Researcher: A tyrosine on a loop of the endolytic peptidoglycan transglycosylase RlpA meets both helices of a 65-residue minibinder.

The target sequence is: MFSPRMKFRQWAVLGTCLLAVVSCAKTETTNLHNTPPVLLNQHVKQQSGEIGKASYYADKYQGRKTASGQRYDKNKRTAAHRTLSFGTRVKVTNLANNKSVVVTINDRGPYSKGRIIDLSRSAFSAIGNTSSGILKVKVETLN

The starting binder is: NLEKALKEFKKDFKITFSNMLEEYEEKKREASGDSLEEVREEFIENVEEFLKFTKKFLEKILASA

Folding the sequences together gives this model.
């Protein structure tokens, strides 16, 4: 009798409380409260660099309406970002090989953990192999 | 111009969530057994992140008006 008795229905309790968690940020605060203003090369200029994972649109999305109202075209250099204004141009650099591509934001997302940008297939292919599915990238706004 | 910003926000939200639902339905059709549970959990997590960012975005729109 192999009941996973620990995995019973405890998942259902998850819906409890967002509310109660607020106060227990008992971090090792010493380092954060006393953090010397230091750990970085402060005053990094005008790089709105954001580091995270990139993926690309599956081919089935060809022609679907993006959040900007434009239709996704796998052959164009476009991307989805959670907050950048539509029309914003960004440079996306693959950190493994230092290749980069410039894309225009025309969609929203992604919203999965750790992914910060979804590239058109052509944009992804310009900086990495589509068989990898995911790239670690740096995203920098161009102005 | 608050009214224009809210109109664009509404359009943005509608299309984005519709696309998330469509992706979920497709993954659900392709899933079987234990992977179906993973698809459901992933969708819920993605919706939670979406709502979190949506709230912050809306707060910025309202604060700048």
């Amino acid at each position: 009798m192999f009941s996973p008795r620990m995995k019973f229905r405890q998942w259902a309790v998850l819906g409890t409380c967002l509310l109660a968690v607020v106060s227990c940020a008992k971090t090792e605060t010493t380092n954060l409260h006393n953090t010397p203003p230091v750990l970085l090369n402060q005053h990094v200029k005008q790089q709105s660099g954001e580091i995270g994972k990139a993926s690309y649109y599956a081919d089935k999305y060809q022609g679907r309406k993006t959040a900007s109202g434009q239709r996704y075209d796998k052959n164009k250099r476009t991307a989805a970002h959670r907050t950048l204004s539509f029309g914003t141009r960004v440079k996306v650099t693959n950190l493994a090989n230092n290749k980069s591509v410039v894309v225009t934001i025309n969609d929203r997302g992604p919203y999965s953990k750790g992914r910060i940008i979804d590239l058109s297939r052509s944009a992804f292919s310009a900086i990495g192999n589509t068989s990898s599915g995911i790239l670690k990238v740096k995203v920098e706004t161009l102005n | 111009n608050l009214e224009k910003a809210l109109k664009e926000f509404k359009k943005d939200f509608k299309i984005t969530f519709s696309n998330m639902l469509e992706e979920y339905e497709e993954k659900k059709r392709e899933a079987s057994g234990d992977s179906l549970e993973e698809v459901r959990e992933e969708f819920i997590e993605n919706v939670e992140e979406f709502l979190k960012f949506t709230k912050k975005f809306l707060e910025k729109i309202l604060a700048s008006a």

How do they fit together?

Modeller: Every structure and outcome here is computed, with no measurement behind it. That tyrosine, target Tyr111, touches binder Thr16 and Met20 on the first helix and Asn46, Glu49 and Phe50 on the second. The first helix also pairs acidic side chains with target Arg108, Arg64 and Lys60, and runs past the target strand containing Lys65 and Thr66.

Researcher: Binder Phe50 rests against target Tyr111. What does Phe50→Ile do?

Modeller: It ranks worse, and the binder can no longer be placed reliably on the target. The smaller, branched side chain probably cannot replace the ring's packing.

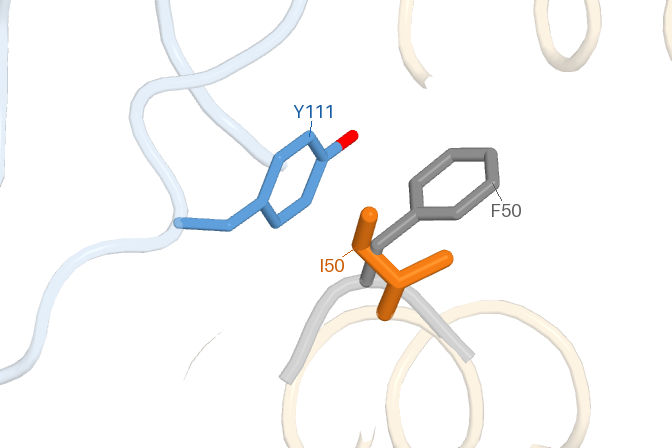
Phe50→Ile beside target Tyr111, with the old side chain gray, the new one orange and the target blue. Throughout, dashed lines are the polar contacts of just the one model drawn; only those that persist from model to model count as bonds in the text.

Researcher: Binder Asp12 touches target Phe86 and forms a salt bridge with Arg108. What about Asp12→Glu?

Modeller: This swap is predicted to boost binding greatly and is carried forward. The binder shifts, with Glu12 keeping the Phe86 contact and the salt bridge. Its extra methylene may let the charges pair at a more comfortable distance.

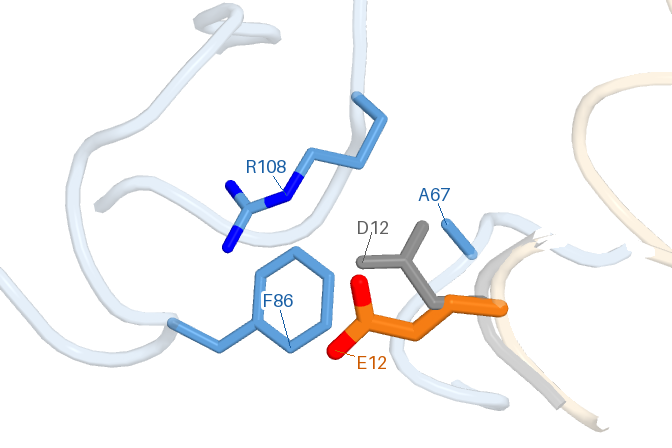
Asp12→Glu with target Ala67, Phe86 and Arg108.

Researcher: On the first helix, Ile15 lies against target Lys65 and Ala67, while Arg29 has no lasting contact. How do Ile15→Asn and Arg29→Glu fare together?

Modeller: They rank worse than the best design so far. In a different pose, Asn15 touches target Ala67 and hydrogen-bonds to its backbone. Losing nonpolar surface may hurt, but either swap could be responsible.

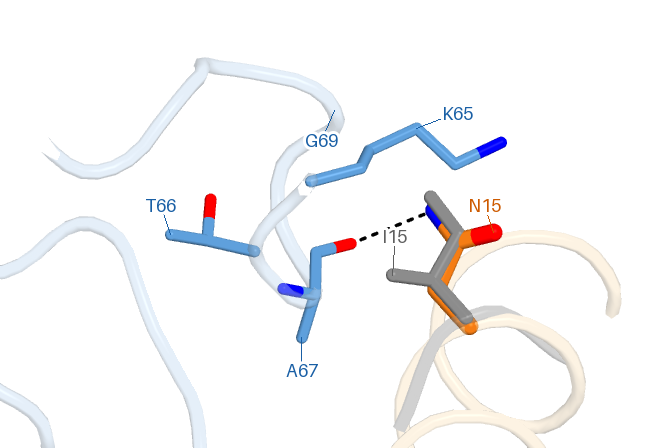
Ile15→Asn near target Lys65, Thr66 and Ala67, with the old binder overlaid on the new pose.

Researcher: And Ile15→Tyr alone, at that same Lys65 and Ala67 patch?

Modeller: That ranks far worse. Tyr15 covers target Lys65, Thr66 and Ala67 and hydrogen-bonds to the backbone of the first two. The pose moves, so accommodating the ring may cost more than those bonds return.

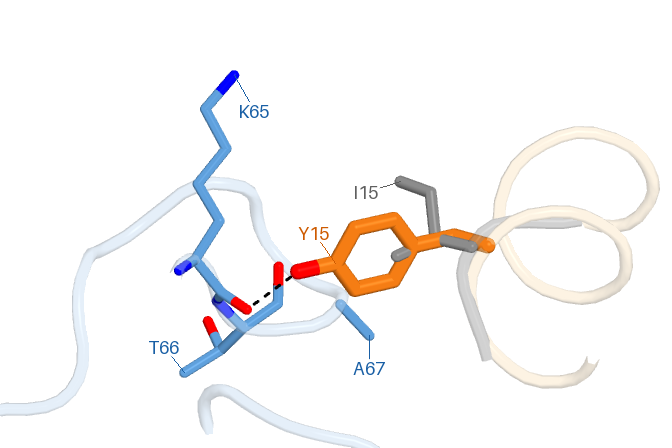
Ile15→Tyr against target Lys65, Thr66 and Ala67, overlaid in the new pose.

Researcher: Binder Glu49 leans on target Tyr111. What happens with Glu49→Asp?

Modeller: It is predicted to diminish binding. Asp49 keeps the charge but only grazes the tyrosine, suggesting that side-chain length matters here.

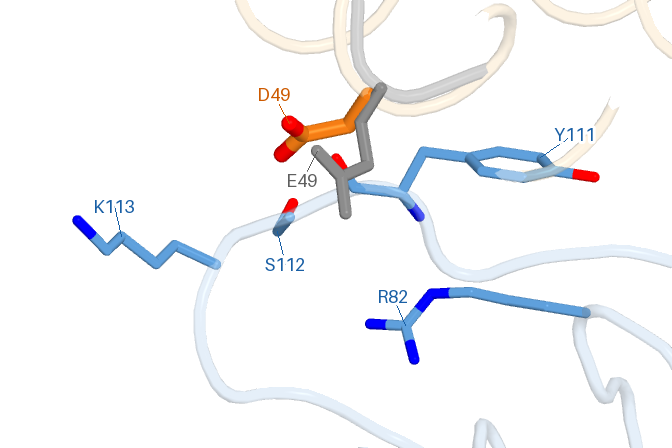
Glu49→Asp with target Arg82, Tyr111, Ser112 and Lys113.

Researcher: Take Lys11→Leu with Ile15→Val. Binder Lys11 just brushes target Ser68, a turn from Ile15 on the Lys65 and Ala67 patch.

Modeller: The pair ranks worse. Leu11 hardly reaches target Ala67, while Val15 sits against Lys65, Thr66 and Ala67. These contacts don't explain the decline or single out either swap.

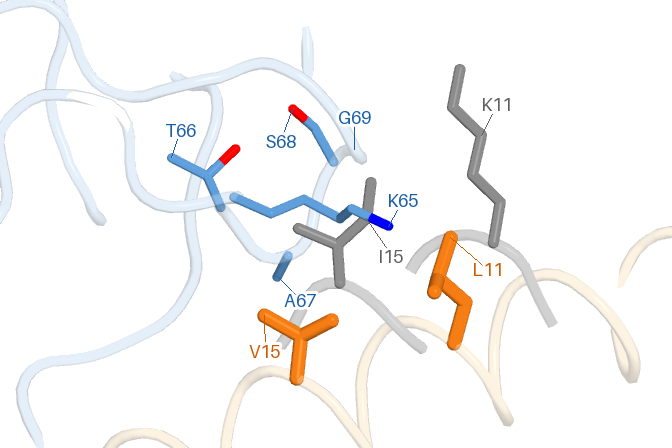
Lys11→Leu and Ile15→Val along target Lys65 to Gly69.

Researcher: Binder Asn19 touches target Arg64 and hydrogen-bonds to the Lys65 backbone. How does Asn19→Ile do?

Modeller: It is predicted to diminish binding sharply, and no dependable pose emerges. Isoleucine's side chain cannot make that hydrogen bond, which likely aligns the first helix with the strand.

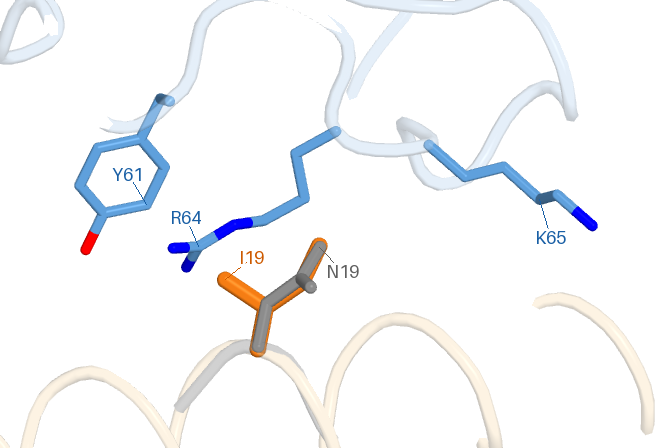
Asn19→Ile placed on the earlier pose, near target Tyr61, Arg64 and Lys65.

Researcher: A turn along, binder Glu23 skims target Tyr61. What about Glu23→Trp?

Modeller: The ranking is about the same, so Glu23 stays. Trp23 also only skims the tyrosine, although binder Glu26 gains a hydrogen bond to it. The large ring seems to find little to cover.

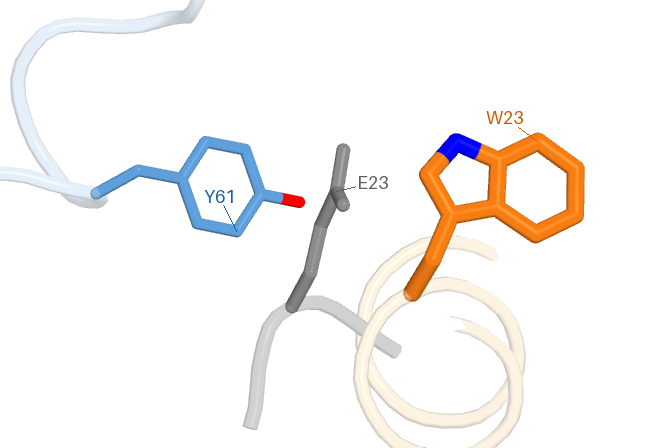
Glu23→Trp beside target Tyr61.

Researcher: On the second helix, Asn46 meets target Tyr111 and Ser112, and Phe53 meets Arg82, Thr83 and Tyr111. What comes of Asn46→Trp with Phe53→Asp?

Modeller: This trial ranks worse. Binder Trp46 and Lys27 now touch target Trp11, outside the original site, and Asp53 keeps Arg82 and Tyr111 but loses Thr83. Thinner packing around the target loops is a plausible cause, from either swap or both.

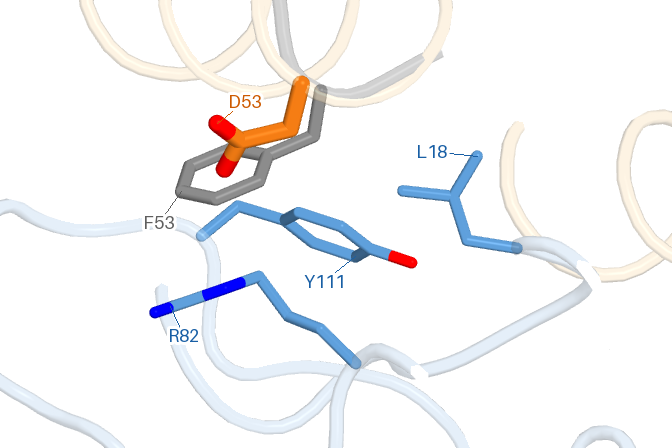
Phe53→Asp with target Leu18, Arg82 and Tyr111, overlaid in the new pose.

Researcher: Binder Glu26 forms a salt bridge with target Lys60, and Glu49 rests on Tyr111. What of Glu26→Gln plus Glu49→Leu?

Modeller: Predicted binding is essentially unchanged, and neither is kept. Gln26 touches Lys60 without a salt bridge, while Leu49 lies against target Tyr111 and Ser112. A loss and a gain might cancel, or both might matter little.

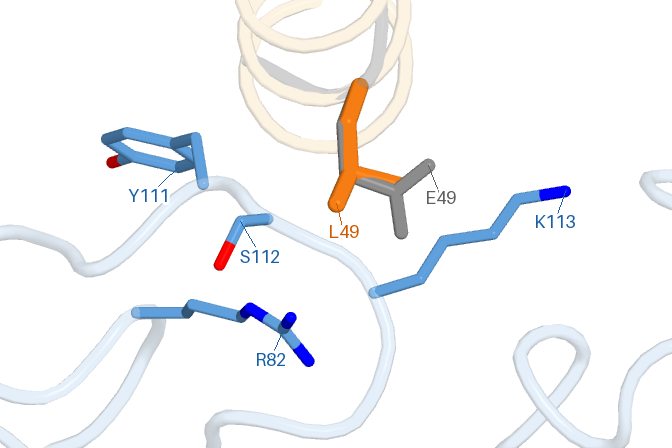
Glu49→Leu near target Tyr111 and Ser112, superimposed in the new pose.

Researcher: Consider Phe13→Trp with Glu26→Ser, both on the first helix. Phe13 has no stable target contact, and Glu26 has its bridge to Lys60.

Modeller: Together they rank far better, and both join Glu12 in the best design so far. The binder adopts a different pose, with Ser26 hydrogen-bonding to target Lys60 and Trp13 still lacking a steady partner. A shorter residue 26 might seat the helix better, or the tryptophan might act within the binder; this trial cannot separate them.

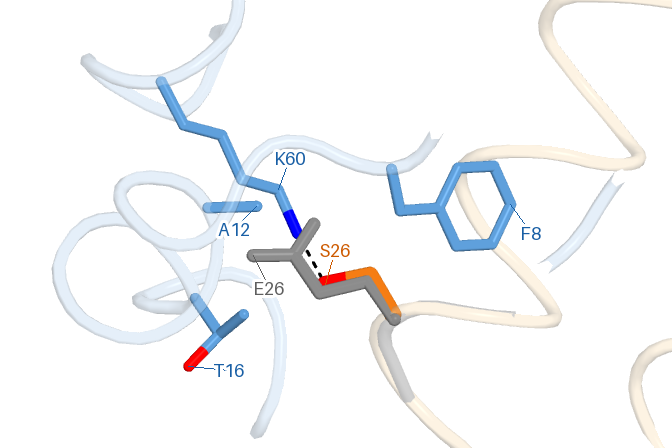
Glu26→Ser with target Phe8, Ala12, Thr16 and Lys60, overlaid in the new pose.

Researcher: With binder Ser26 now hydrogen-bonded to target Lys60, what does Ser26→Asp do?

Modeller: It is predicted to boost binding and is kept. Asp26 forms a salt bridge with Lys60 and a hydrogen bond with target Tyr61, which binder Glu22 now touches too. Aspartate seems to supply charge while staying short.

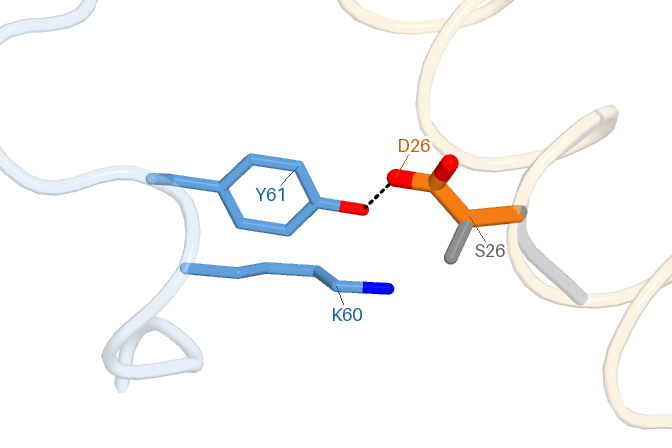
Ser26→Asp with target Lys60 and Tyr61, superimposed in the new pose.

Researcher: Neither Phe9 on the first helix nor Glu37 on the second holds a target contact. How about Phe9→Lys with Glu37→Pro?

Modeller: They rank about level with the best design so far and are dropped. Lys9 lands near the likewise positive target Arg108, and binder Phe57 loses target Thr83. Both look unfavorable, as does proline in a helix, so the tolerance is unexplained.

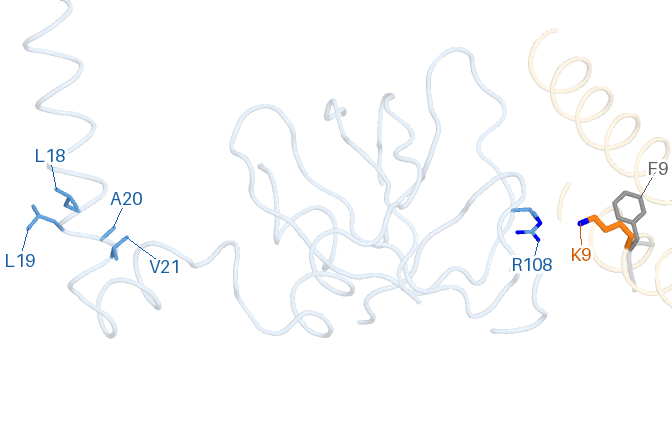
Phe9→Lys near target Arg108 and Leu18 to Val21.

Researcher: Binder Lys10 also lacks a regular partner on the target. And Lys10→Ala?

Modeller: The ranking hardly moves, and Lys10 stays. Alanine makes no lasting contact either, so this side chain probably contributes little.

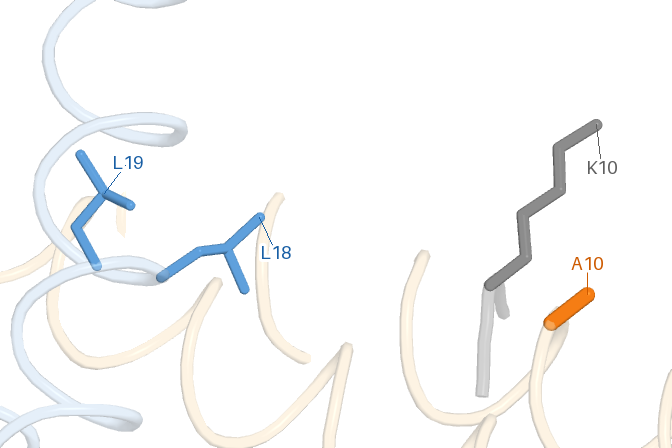
Lys10→Ala with target Leu18 and Leu19.

Researcher: What about Glu8→Asp, at another first-helix position without a steady contact?

Modeller: It makes no appreciable difference to predicted binding and is not adopted. Asp8 also stays off the target, presumably making length unimportant.

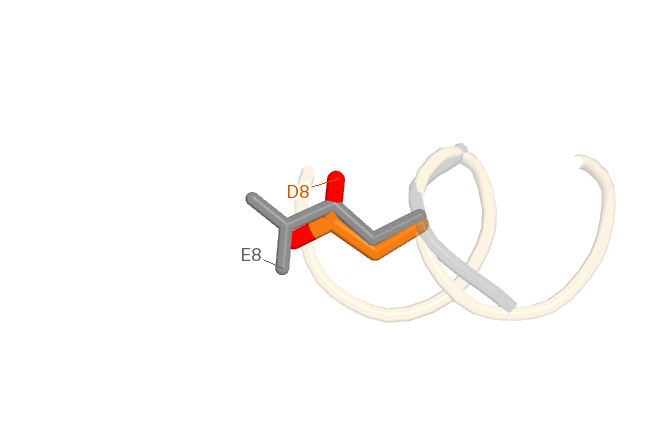
Glu8→Asp overlaid in the new pose, with no target residue close enough to draw.

Researcher: Suppose Phe9→Val comes with Phe50→Tyr. Binder Phe9 has no settled contact, and Phe50 sits on target Tyr111.

Modeller: That combination ranks far worse. Val9 grazes target Leu19 and Tyr50 still meets Tyr111, but binder Thr16 loses target Arg108 and Tyr111, and binder Phe57 loses Thr83. The added hydroxyl may disturb the packing, though the valine could also be responsible.

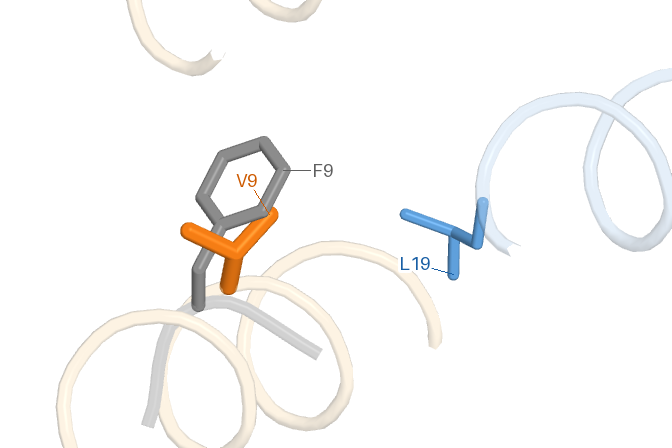
Phe9→Val near target Leu19, superimposed in the new pose.

Researcher: Binder Asp26 engages target Lys60 and Tyr61. What follows from Asp26→Glu?

Modeller: The swap is predicted to diminish binding greatly. Glu26 bridges to target Lys60 and Arg64 but gives up the Tyr61 hydrogen bond. Binder Asn19 loses its Arg64 contact, Glu23 its Arg64 salt bridge, and Glu22 its Tyr61 contact. The longer acid may draw the arginine away from those partners.

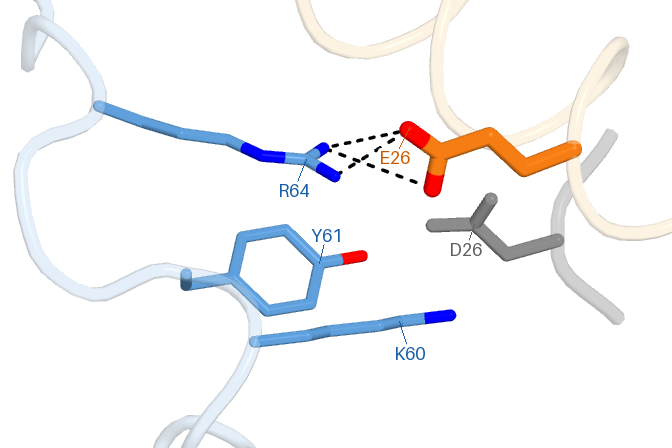
Asp26→Glu among target Lys60, Tyr61 and Arg64.

Researcher: Binder Glu22 touches target Tyr61 and pairs with Arg64, while Leu51 on the second helix has no consistent target contact. What about Glu22→Leu with Leu51→Tyr?

Modeller: The result ranks far worse. Leu22 touches both target residues without a salt bridge, and Tyr51 gains no partner. Binder Asn19 loses Arg64, while Glu23 trades its Arg64 bridge and Tyr61 packing for a backbone hydrogen bond to Tyr61. Binder Lys27 also approaches the positive target Arg115. Disrupted charge pairing is a likely cause, but Tyr51 may contribute.

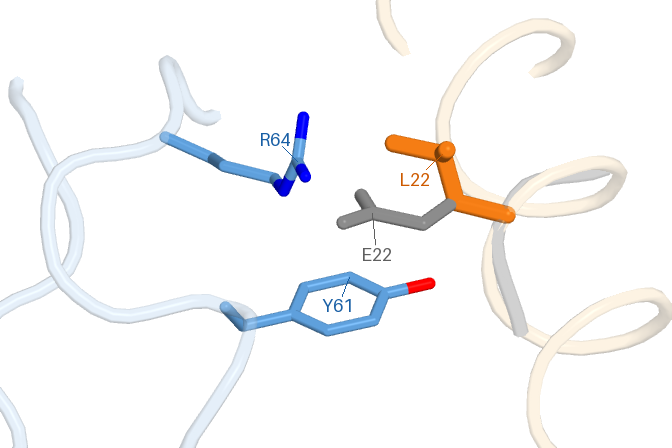
Glu22→Leu with target Tyr61 and Arg64, overlaid in the new pose.

Researcher: And Asp26→Tyr, replacing the acid that links target Lys60 and Tyr61?

Modeller: It ranks worse. Tyr26 merely rests on Lys60, binder Glu22 and Glu23 come off Tyr61, and Glu23 loses its bridge to target Arg64. A bulky, neutral ring appears to suit this charged patch less well.

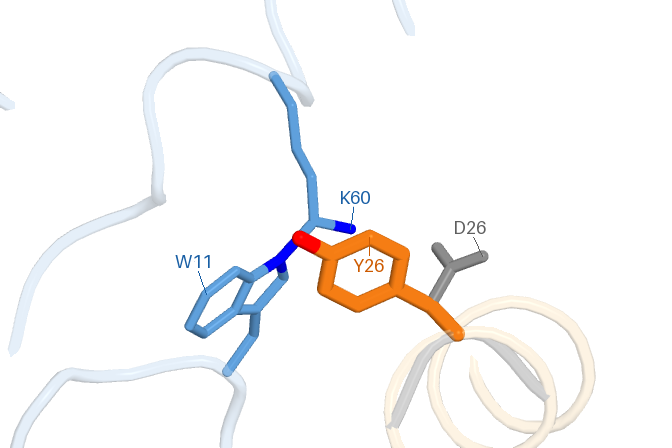
Asp26→Tyr near target Trp11 and Lys60, superimposed in the new pose.

Researcher: Which design is best overall?

Modeller: The one carrying Asp12→Glu, Phe13→Trp and Glu26→Asp, the last reached by way of serine. It ranks far better than the start, and its interface is predicted with confidence.

Its sequence is: NLEKALKEFKKEWKITFSNMLEEYEDKKREASGDSLEEVREEFIENVEEFLKFTKKFLEKILASA

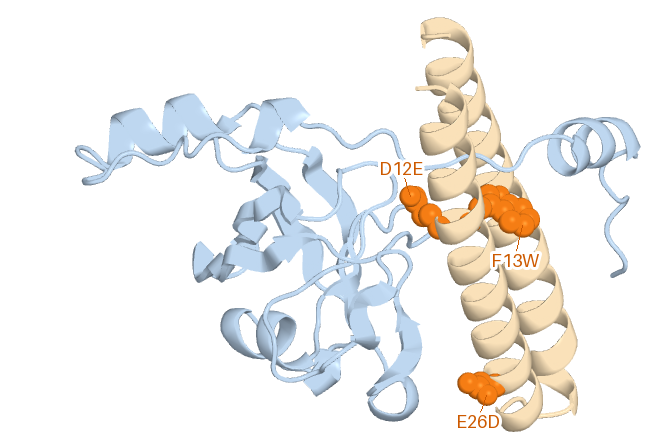
The final complex, with the target pale blue, the binder pale orange, and the changed side chains Glu12, Trp13 and Asp26 as orange spheres.

Researcher: So what does this target want from a binder?

Modeller: The predictions favor a first helix with acids of particular lengths facing the target's positive residues: the longer Glu12 for Arg108, the shorter Asp26 for Lys60 and neighboring Tyr61, and Glu22 and Glu23 around Arg64. Along the target strand, they favor nonpolar Ile15 and the hydrogen bond from Asn19 to the backbone. Around target Tyr111, the modelled packing comes from binder Thr16, Met20, Asn46, Glu49, Phe50 and Phe53, with Phe53 and Phe57 also covering target Thr83. Binder Trp13 belongs to the best design, but its own contribution is unresolved.

The predictions disfavor tyrosine at binder positions 15 and 26, isoleucine at 19 and 50, shortening Glu49 and lengthening Asp26. Keeping the charge or adding a hydrogen bond is not enough: they favor side chains that reach their partners while leaving neighboring contacts in place.